The starting design is a 66-residue minibinder that lays a four-stranded sheet against a helix and an adjoining loop of its target, a winged helix DNA-binding domain-containing protein from Micromonosporaceae. All structures and binding outcomes described here are computational estimates, and none has been measured.

Target sequence: MEAVLNRPTSARRRIYQALVEQPGRQWTVGTLTEALKIHASVKETTVRDAVNLLLSLRLVDLVPHQRAMTISLTASGERALIVALRPARTQKGA

Starting binder: EITWWRFQFEREEGDRLLNFYFFISSRGNVDVYSPDAGINEKFTVKKRLTEAQARAVAEDFLRRHQ

Predicted structure:
């Protein structure tokens, strides 16, 4: 269904994995970028592009009352990203 | 209290339909996303916005970019 999520780049995979590892967490582009630095640097612009893609698909939602654009994973977003993170060899009609 | 709005606009360009997404706060933070148009930008409007004013910001952006 979300073909744009298929076979994510290494950077996109790291972003999606961080989101699904803490599905209830509220993120800004900045806090997500900082969290990713633990393993490998991902540019903030790459993170922002991924966040905006997920917002456009309603796989993450805007958190109200925040000074910076803040998002959290939706239930449908969690399901879609889990599917997107499967290895190609084991991804069977998810 | 800070409010965030989401606006989506469509634009026809030949036989293509381009989507533009705006995420705008009442404090004037603006994120614009249109992968089909190659747009992924953010900027700030230096004033507090109502929803109608935020929509107007988005519409003005669209006018200036085509």
């Amino acid at each position: 269904m979300e073909a744009v999520l298929n076979r994510p780049t290494s950077a996109r995979r790291r972003i999606y994995q961080a989101l699904v590892e803490q599905p209830g967490r509220q993120w800004t582009v900045g806090t997500l970028t900082e969290a990713l630095k633990i393993h490998a640097s991902v540019k903030e612009t790459t993170v922002r592009d991924a966040v905006n893609l997920l917002l456009s698909l309603r796989l993450v939602d805007l958190v109200p009352h925040q000074r910076a654009m803040t998002i959290s994973l939706t239930a449908s977003g969690e399901r879609a990203l889990i599917v997107a993170l499967r290895p190609a060899r084991t991804q069977k009609g998810a | 209290e800070i409010t965030w709005w989401r606006f989506q606009f469509e634009r026809e360009e030949g036989d293509r339909l381009l989507n533009f997404y705006f995420f705008i706060s009442s404090r004037g933070n603006v994120d614009v996303y249109s992968p089909d148009a190659g747009i992924n930008e953010k900027f700030t409007v230096k004033k507090r916005l109502t929803e109608a004013q935020a929509r107007a910001v988005a519409e003005d952006f669209l006018r200036r970019h085509q």

The binder's N-terminus runs along the target loop from His65 to Met69. In the middle of the sheet, binder Phe23 meets target Leu55 and Met69. Farther across, binder Tyr21, Asp31, Tyr33 and Asn40 face the helix between target Arg48 and Ser56. Each trial makes substitutions in the parent sequence, meaning the best binder so far.

## Trial 1: W4S/Y21T

Q: Binder Trp4 rests on target Ala68 and Met69 and hydrogen-bonds to the Gln66 backbone, while binder Tyr21 touches target Ser56. Is W4S/Y21T worth making?

A: Probably not; binding is predicted to fall sharply. No reliable bound arrangement emerges. Small side chains probably cannot cover the surface these rings do, though their effects cannot be separated.

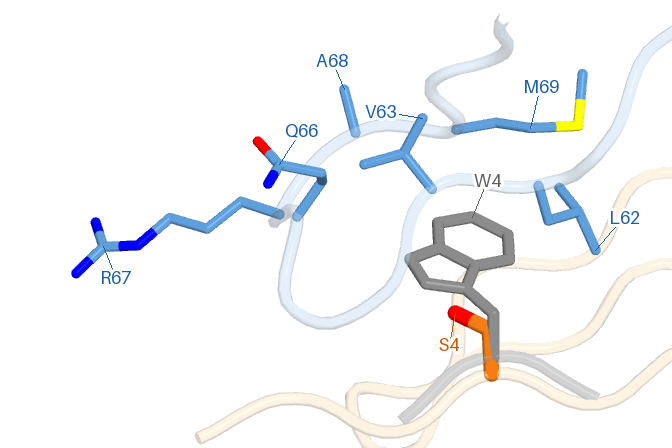
W4S is overlaid on the parent's pose near target Leu62, Val63 and Gln66 to Met69, with the old side chain gray, the new one orange and target residues blue. Dashes in these pictures mark polar contacts in a single prediction; the description keeps to bonds found in a majority of the models.

## Trial 2: W4Y/F23Y/N40S

Q: Binder Trp4 and Phe23 share target Met69, and binder Asn40 hydrogen-bonds to target Arg48, Asp49 and Asn52. Gain, loss or no change from W4Y/F23Y/N40S?

A: A large predicted loss. The binder can no longer be placed with confidence. Each swap looks conservative, but together they may disturb the fit at both loop and helix.

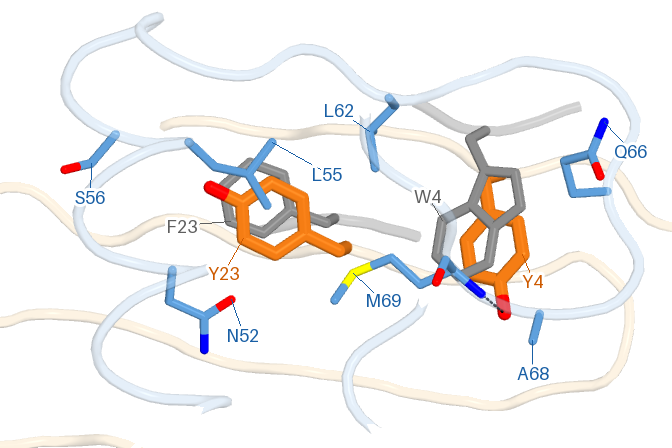
W4Y and F23Y are shown with target residues including Leu55, Gln66, Ala68 and Met69.

## Trial 3: Y21T/N40Y

Q: Y21T/N40Y replaces the binder's ring on target Ser56 and its amide at target Arg48, Asp49 and Asn52. Is binding stronger or weaker?

A: Much weaker, by prediction, with no dependable pose. Tyrosine may be unable to reproduce asparagine's short-reach hydrogen bonds, although Y21T could also be responsible.

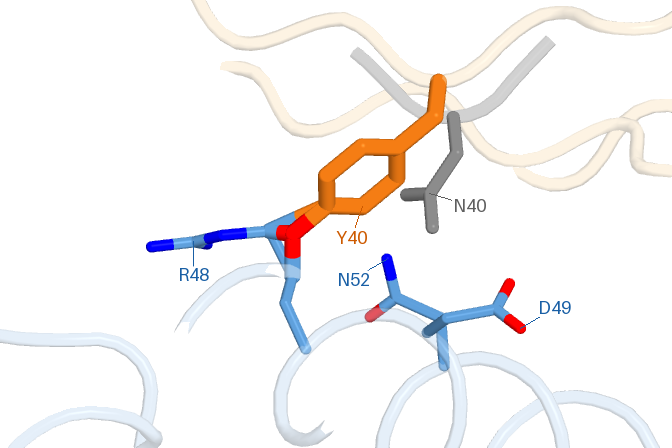
N40Y is shown beside target Arg48, Asp49 and Asn52.

## Trial 4: E1Q/E12R

Q: Binder Glu1 leans on target His65 and hydrogen-bonds to it, while binder Glu12 has no consistent target contact. Is E1Q/E12R worthwhile?

A: Probably, yes. A gain in binding is predicted, and both substitutions enter the parent sequence. Gln1 keeps the hydrogen bond but loses the packing, and Arg12 finds no steady partner. The contacts do not explain the gain; the more positive overall charge may contribute.

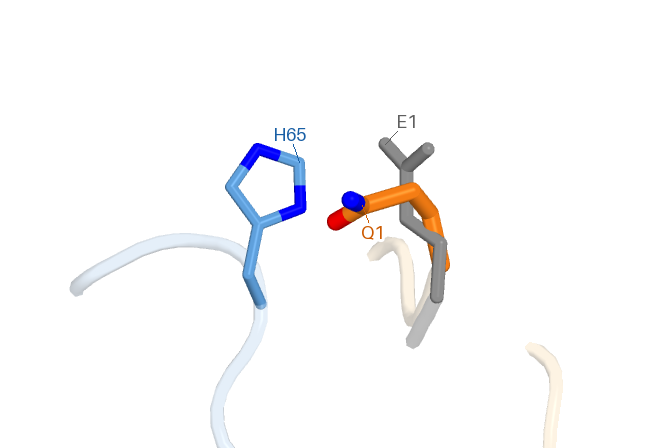
E1Q is shown beside target His65.

## Trial 5: Y21T/N29E/N40E

Q: Binder Asn29 hydrogen-bonds to the backbone of target Arg67, while binder Tyr21 and Asn40 engage the helix. Gain, loss or no change from Y21T/N29E/N40E?

A: A heavy loss is predicted, with no convincing complex. Glutamate might seem to suit the target's arginines, but it cannot donate side-chain hydrogen bonds as asparagine does. Losing Tyr21 may matter too.

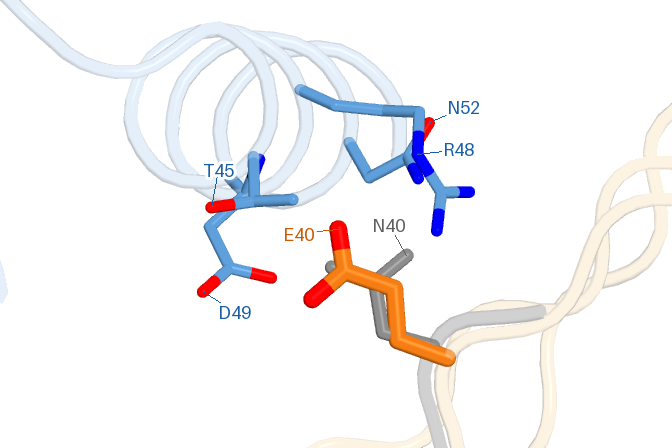
N40E is overlaid on the parent's pose near target Thr45, Arg48, Asp49 and Asn52.

## Trial 6: F23S

Q: Binder Phe23 now nestles against target Leu55, Leu62 and Met69. Does F23S make binding stronger or weaker?

A: Far weaker in the prediction, and the binder has no settled position. This lone substitution isolates the importance of Phe23: serine is probably too small and polar for that hydrophobic patch.

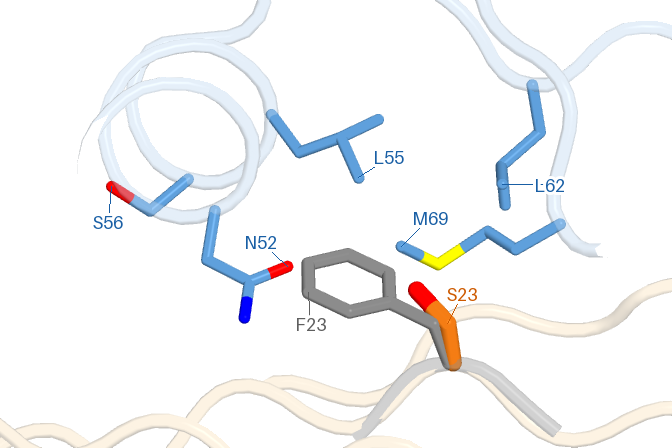
F23S is overlaid on the parent's pose near target Asn52, Leu55, Ser56, Leu62 and Met69.

## Trial 7: R27K/K42Q

Q: Binder Arg27 sits near the likewise positive target Arg67, and binder Lys42 only grazes target Arg48. Is R27K/K42Q worth it?

A: Not for binding; little change is expected, so the parent sequence stays. Lys27 preserves the like-charge pairing. Gln42 settles against Arg48, but binder Asn40 loses its backbone hydrogen bond to that residue, possibly cancelling any benefit.

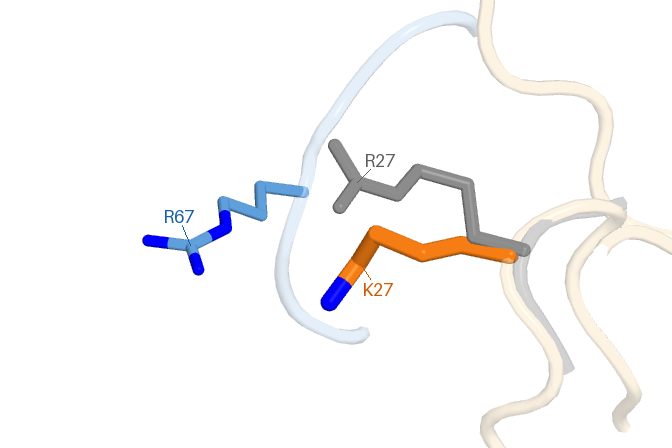
R27K is shown beside target Arg67.

## Trial 8: D31N

Q: Binder Asp31, on the third strand, forms a salt bridge with target Arg48, hydrogen-bonds to Asn52 and touches Met69. Gain, loss or no change from D31N?

A: A predicted gain, and D31N is kept. Asn31 retains only the Met69 contact, so contacts alone do not account for this. One possibility is that a neutral amide costs less to shield from water beside methionine than a carboxylate does.

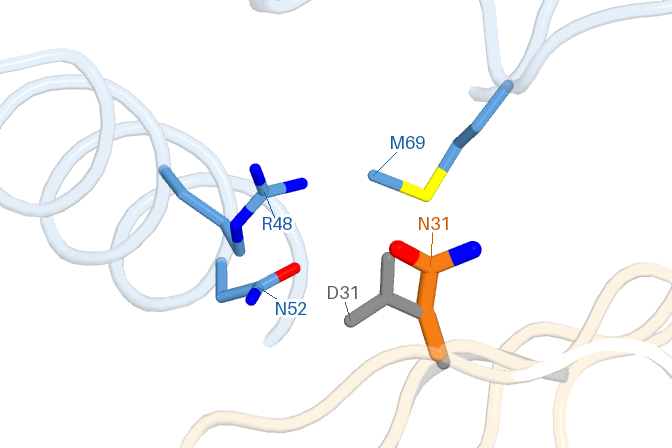
D31N is shown with target Arg48, Asn52 and Met69.

## Trial 9: F23Y/N40D

Q: Binder Phe23 covers the hydrophobic patch, and binder Asn40 now hydrogen-bonds only to target Asn52. Is the F23Y/N40D variant stronger or weaker?

A: Predicted binding is much weaker, and the pose is uncertain. A hydroxyl may sit awkwardly at the patch, or the new carboxylate may be repelled by target Asp49.

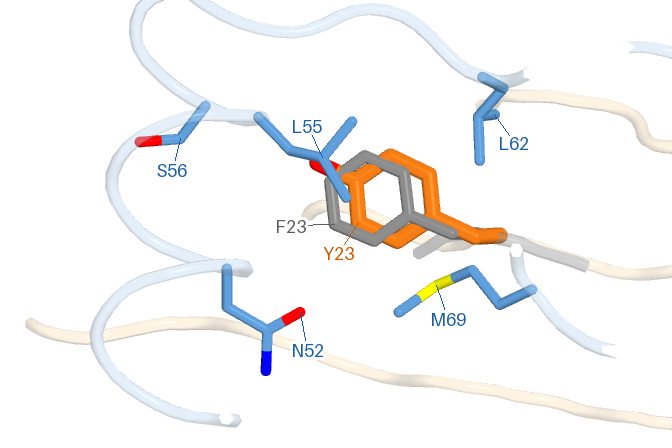
F23Y is shown with target Asn52, Leu55, Ser56, Leu62 and Met69.

## Trial 10: I2S/F23V/Y33Q

Q: Binder Ile2 lies along target His65 to Arg67, binder Phe23 on the patch, and binder Tyr33 across target Asn52, Leu53 and Ser56. Is I2S/F23V/Y33Q worth trying?

A: Probably not; a steep drop in binding is predicted. No trustworthy pose remains, plausibly because nonpolar surface is stripped from across the interface.

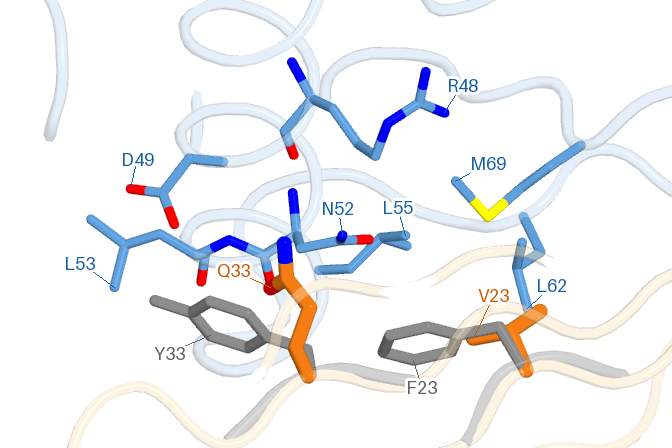
Y33Q and F23V are overlaid on the parent's pose near target residues including Asn52, Leu53, Leu55 and Met69.

## Trial 11: N31I/Y33E/N40H

Q: Binder Asn31 touches target Met69, while binder Tyr33 and Asn40 converge on target Asn52. Gain, loss or no change from N31I/Y33E/N40H?

A: A large computed loss, without a clear binding mode. Trading a ring for a charge beside target Leu53 is a plausible cause, but the other substitutions may share the blame.

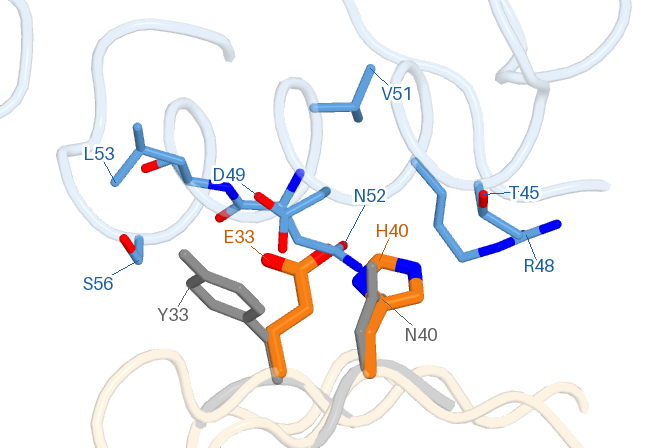
Y33E and N40H are overlaid on the parent's pose near target residues including Arg48, Asp49, Asn52 and Leu53.

## Trial 12: T3Y/N29R

Q: Binder Thr3 makes no lasting contact, and binder Asn29 hydrogen-bonds to the backbone of target Arg67. Stronger or weaker with T3Y/N29R?

A: Stronger, as modelled, and both are carried forward. Binder Tyr3 rests against target His65, as Gln1 now does too. Arg29 keeps the hydrogen bond and also lies against Arg67. The added packing from either or both may outweigh the repulsion between arginines.

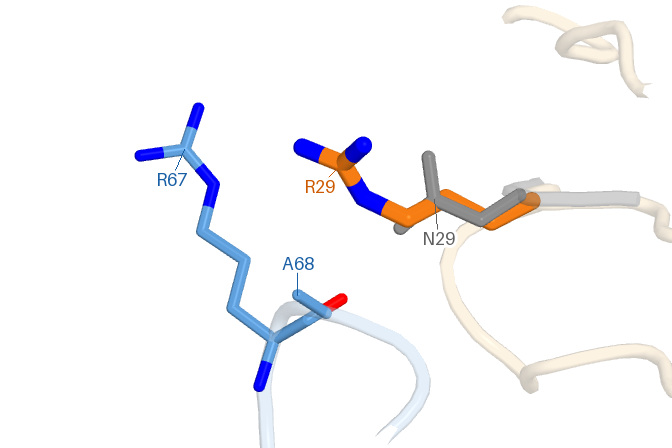
N29R is shown beside target Arg67 and Ala68.

## Trial 13: R6L/Y33N

Q: Binder Arg6 hydrogen-bonds to the backbone of target Leu55 and Ser56 and leans on Arg58, while binder Tyr33 covers the helix. Is R6L/Y33N worthwhile?

A: Probably not; predicted binding falls a long way, with no reliable placement. Leucine removes a like-charge pairing, but its side chain cannot hydrogen-bond, and asparagine likely covers less helix than tyrosine.

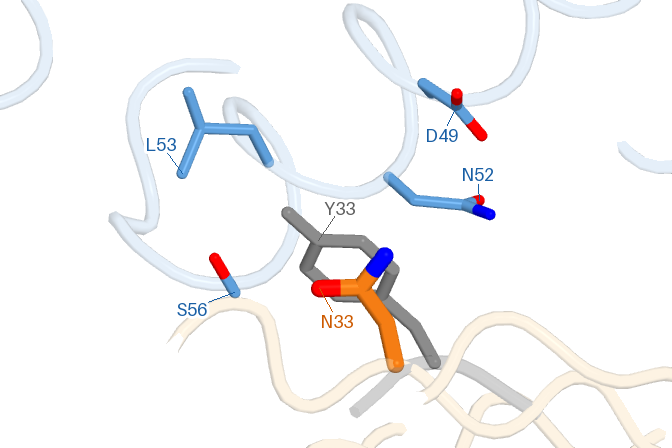
Y33N is shown with target Asp49, Asn52, Leu53 and Ser56.

## Trial 14: I2T/Y21S/Y33I

Q: Binder Ile2 lines the target loop, and binder Tyr21 and Tyr33 both touch target Ser56. Gain, loss or no change from I2T/Y21S/Y33I?

A: A major loss is predicted, and the complex is poorly defined. Isoleucine may be a poor stand-in for a flat ring, though the two smaller polar residues could equally explain it.

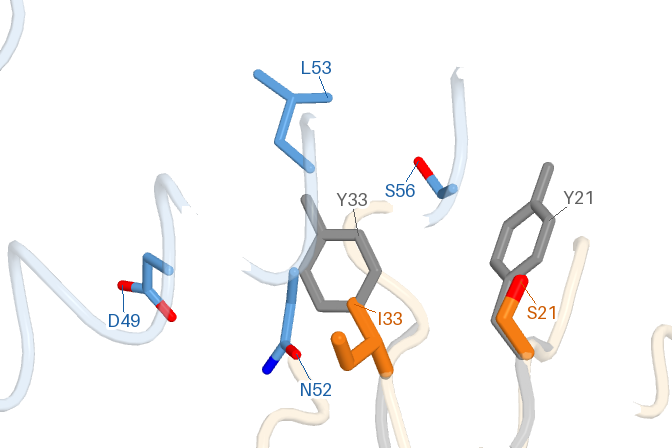
Y33I and Y21S are overlaid on the parent's pose near target Asp49, Asn52, Leu53 and Ser56.

## Trial 15: Q8H/R27L/K42R

Q: Binder Gln8 and Arg27 have no steady partners in the parent sequence, and binder Lys42 sits near target Arg48. Does Q8H/R27L/K42R strengthen or weaken binding?

A: It is predicted to strengthen it, and all three are kept. His8 makes no consistent contact, Leu27 meets target Arg67, and Arg42 lies against Arg48 despite their like charges. Arginine's long chain and flat tip offer packing surface, which may explain the joint gain.

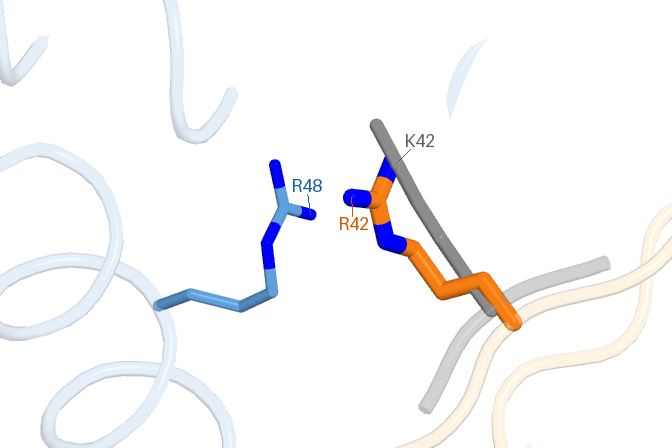
K42R is shown beside target Arg48.

## Trial 16: R6Q/F23Y

Q: Binder Arg6 reaches target Arg58 and the Ser56 backbone, while binder Phe23 covers target Leu55, Leu62 and Met69. Is R6Q/F23Y worth it?

A: Probably not; binding is predicted to fall. Gln6 merely brushes the target. Tyr23 keeps Leu55 and Met69, touches target Asn52 and hydrogen-bonds to the Asn52 and Ser56 backbones, but loses Leu62. Tyrosine can therefore fit, yet its new bonds apparently fail to repay what the pair gives up.

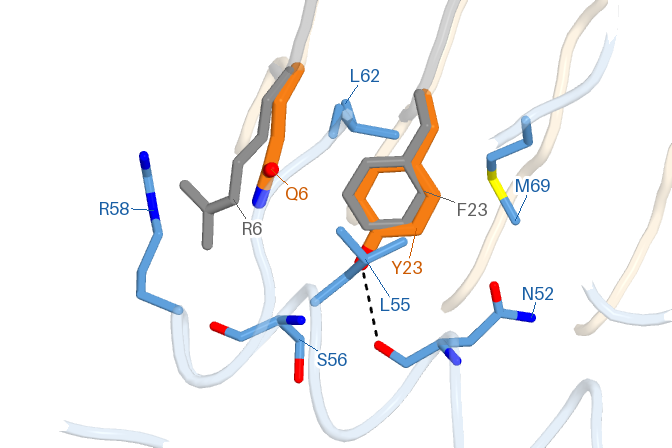
F23Y and R6Q are shown with target Asn52, Leu55, Ser56, Arg58, Leu62 and Met69.

## Trial 17: F23V/Y33G/N40T

Q: Binder Phe23 and Tyr33 cover patch and helix, and binder Asn40 hydrogen-bonds to target Asp49 and Asn52. Gain, loss or no change from F23V/Y33G/N40T?

A: A severe predicted loss, leaving no credible pose. Removing both rings probably hollows out the interface, and glycine may also destabilize the strand.

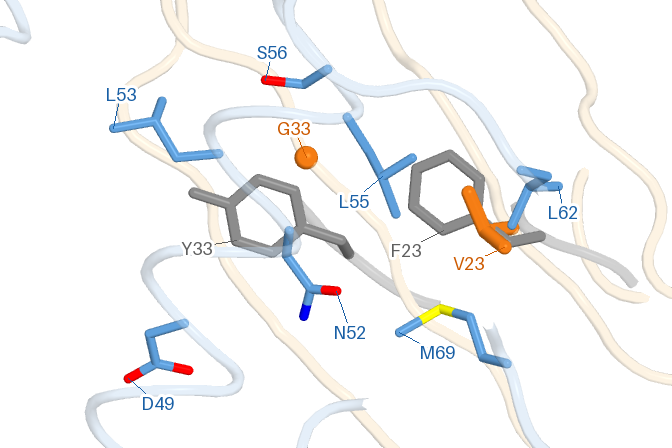
F23V and Y33G are shown with target residues including Leu53, Leu55, Leu62 and Met69.

## Trial 18: I2H

Q: Binder Ile2 hydrogen-bonds through its backbone to target His65 and lies against His65, Gln66 and Arg67. Stronger or weaker with I2H?

A: Much weaker, by prediction. His2 keeps those neighbours and the backbone-to-backbone bond, but its other hydrogen bond to His65 disappears, and binder Phe23 loses target Leu62. Histidine's different shape may shift how the whole binder sits.

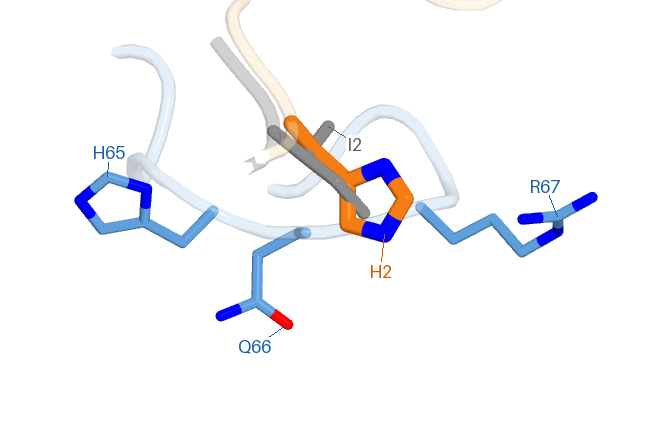
I2H is shown with target His65, Gln66 and Arg67.

## What this target wants

The best design carries E1Q/T3Y/Q8H/E12R/R27L/N29R/D31N/K42R. It has a confidently modelled interface and is predicted to bind far better than the starting design.

Final binder: QIYWWRFHFERREGDRLLNFYFFISSLGRVNVYSPDAGINERFTVKKRLTEAQARAVAEDFLRRHQ

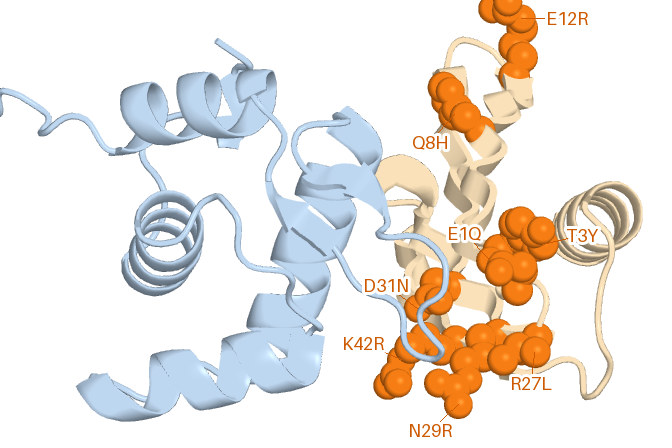
The final complex is shown with the target pale blue, the binder pale orange and side chains that differ from the start as orange spheres.

The predictions favor preserving the core of the interface. The clearest evidence, from single substitutions, supports binder Phe23 on target Leu55, Leu62 and Met69, and the branched, nonpolar binder Ile2 along target His65 to Arg67. They also favor keeping the binder's aromatic Trp4 at the loop, Tyr21 and Tyr33 on the helix, the long hydrogen-bond donor Arg6 at the helix end, and the short amide Asn40 by target Asp49 and Asn52. Those positions change only in combination, so their individual importance is less certain.

Predicted gains come from around that core. Binder position 31 prefers neutral asparagine to aspartate, even at the cost of a salt bridge. The other gains come in groups, which include a neutral Gln1 and an aromatic Tyr3 at target His65, Leu27 and Arg29 against target Arg67, and Arg42 against target Arg48. Nearby like charges appear tolerable when the side chains also pack together.

The predictions argue against shrinking the interface's aromatic residues, putting polar side chains at binder positions 2 and 23, and replacing several established contacts at once.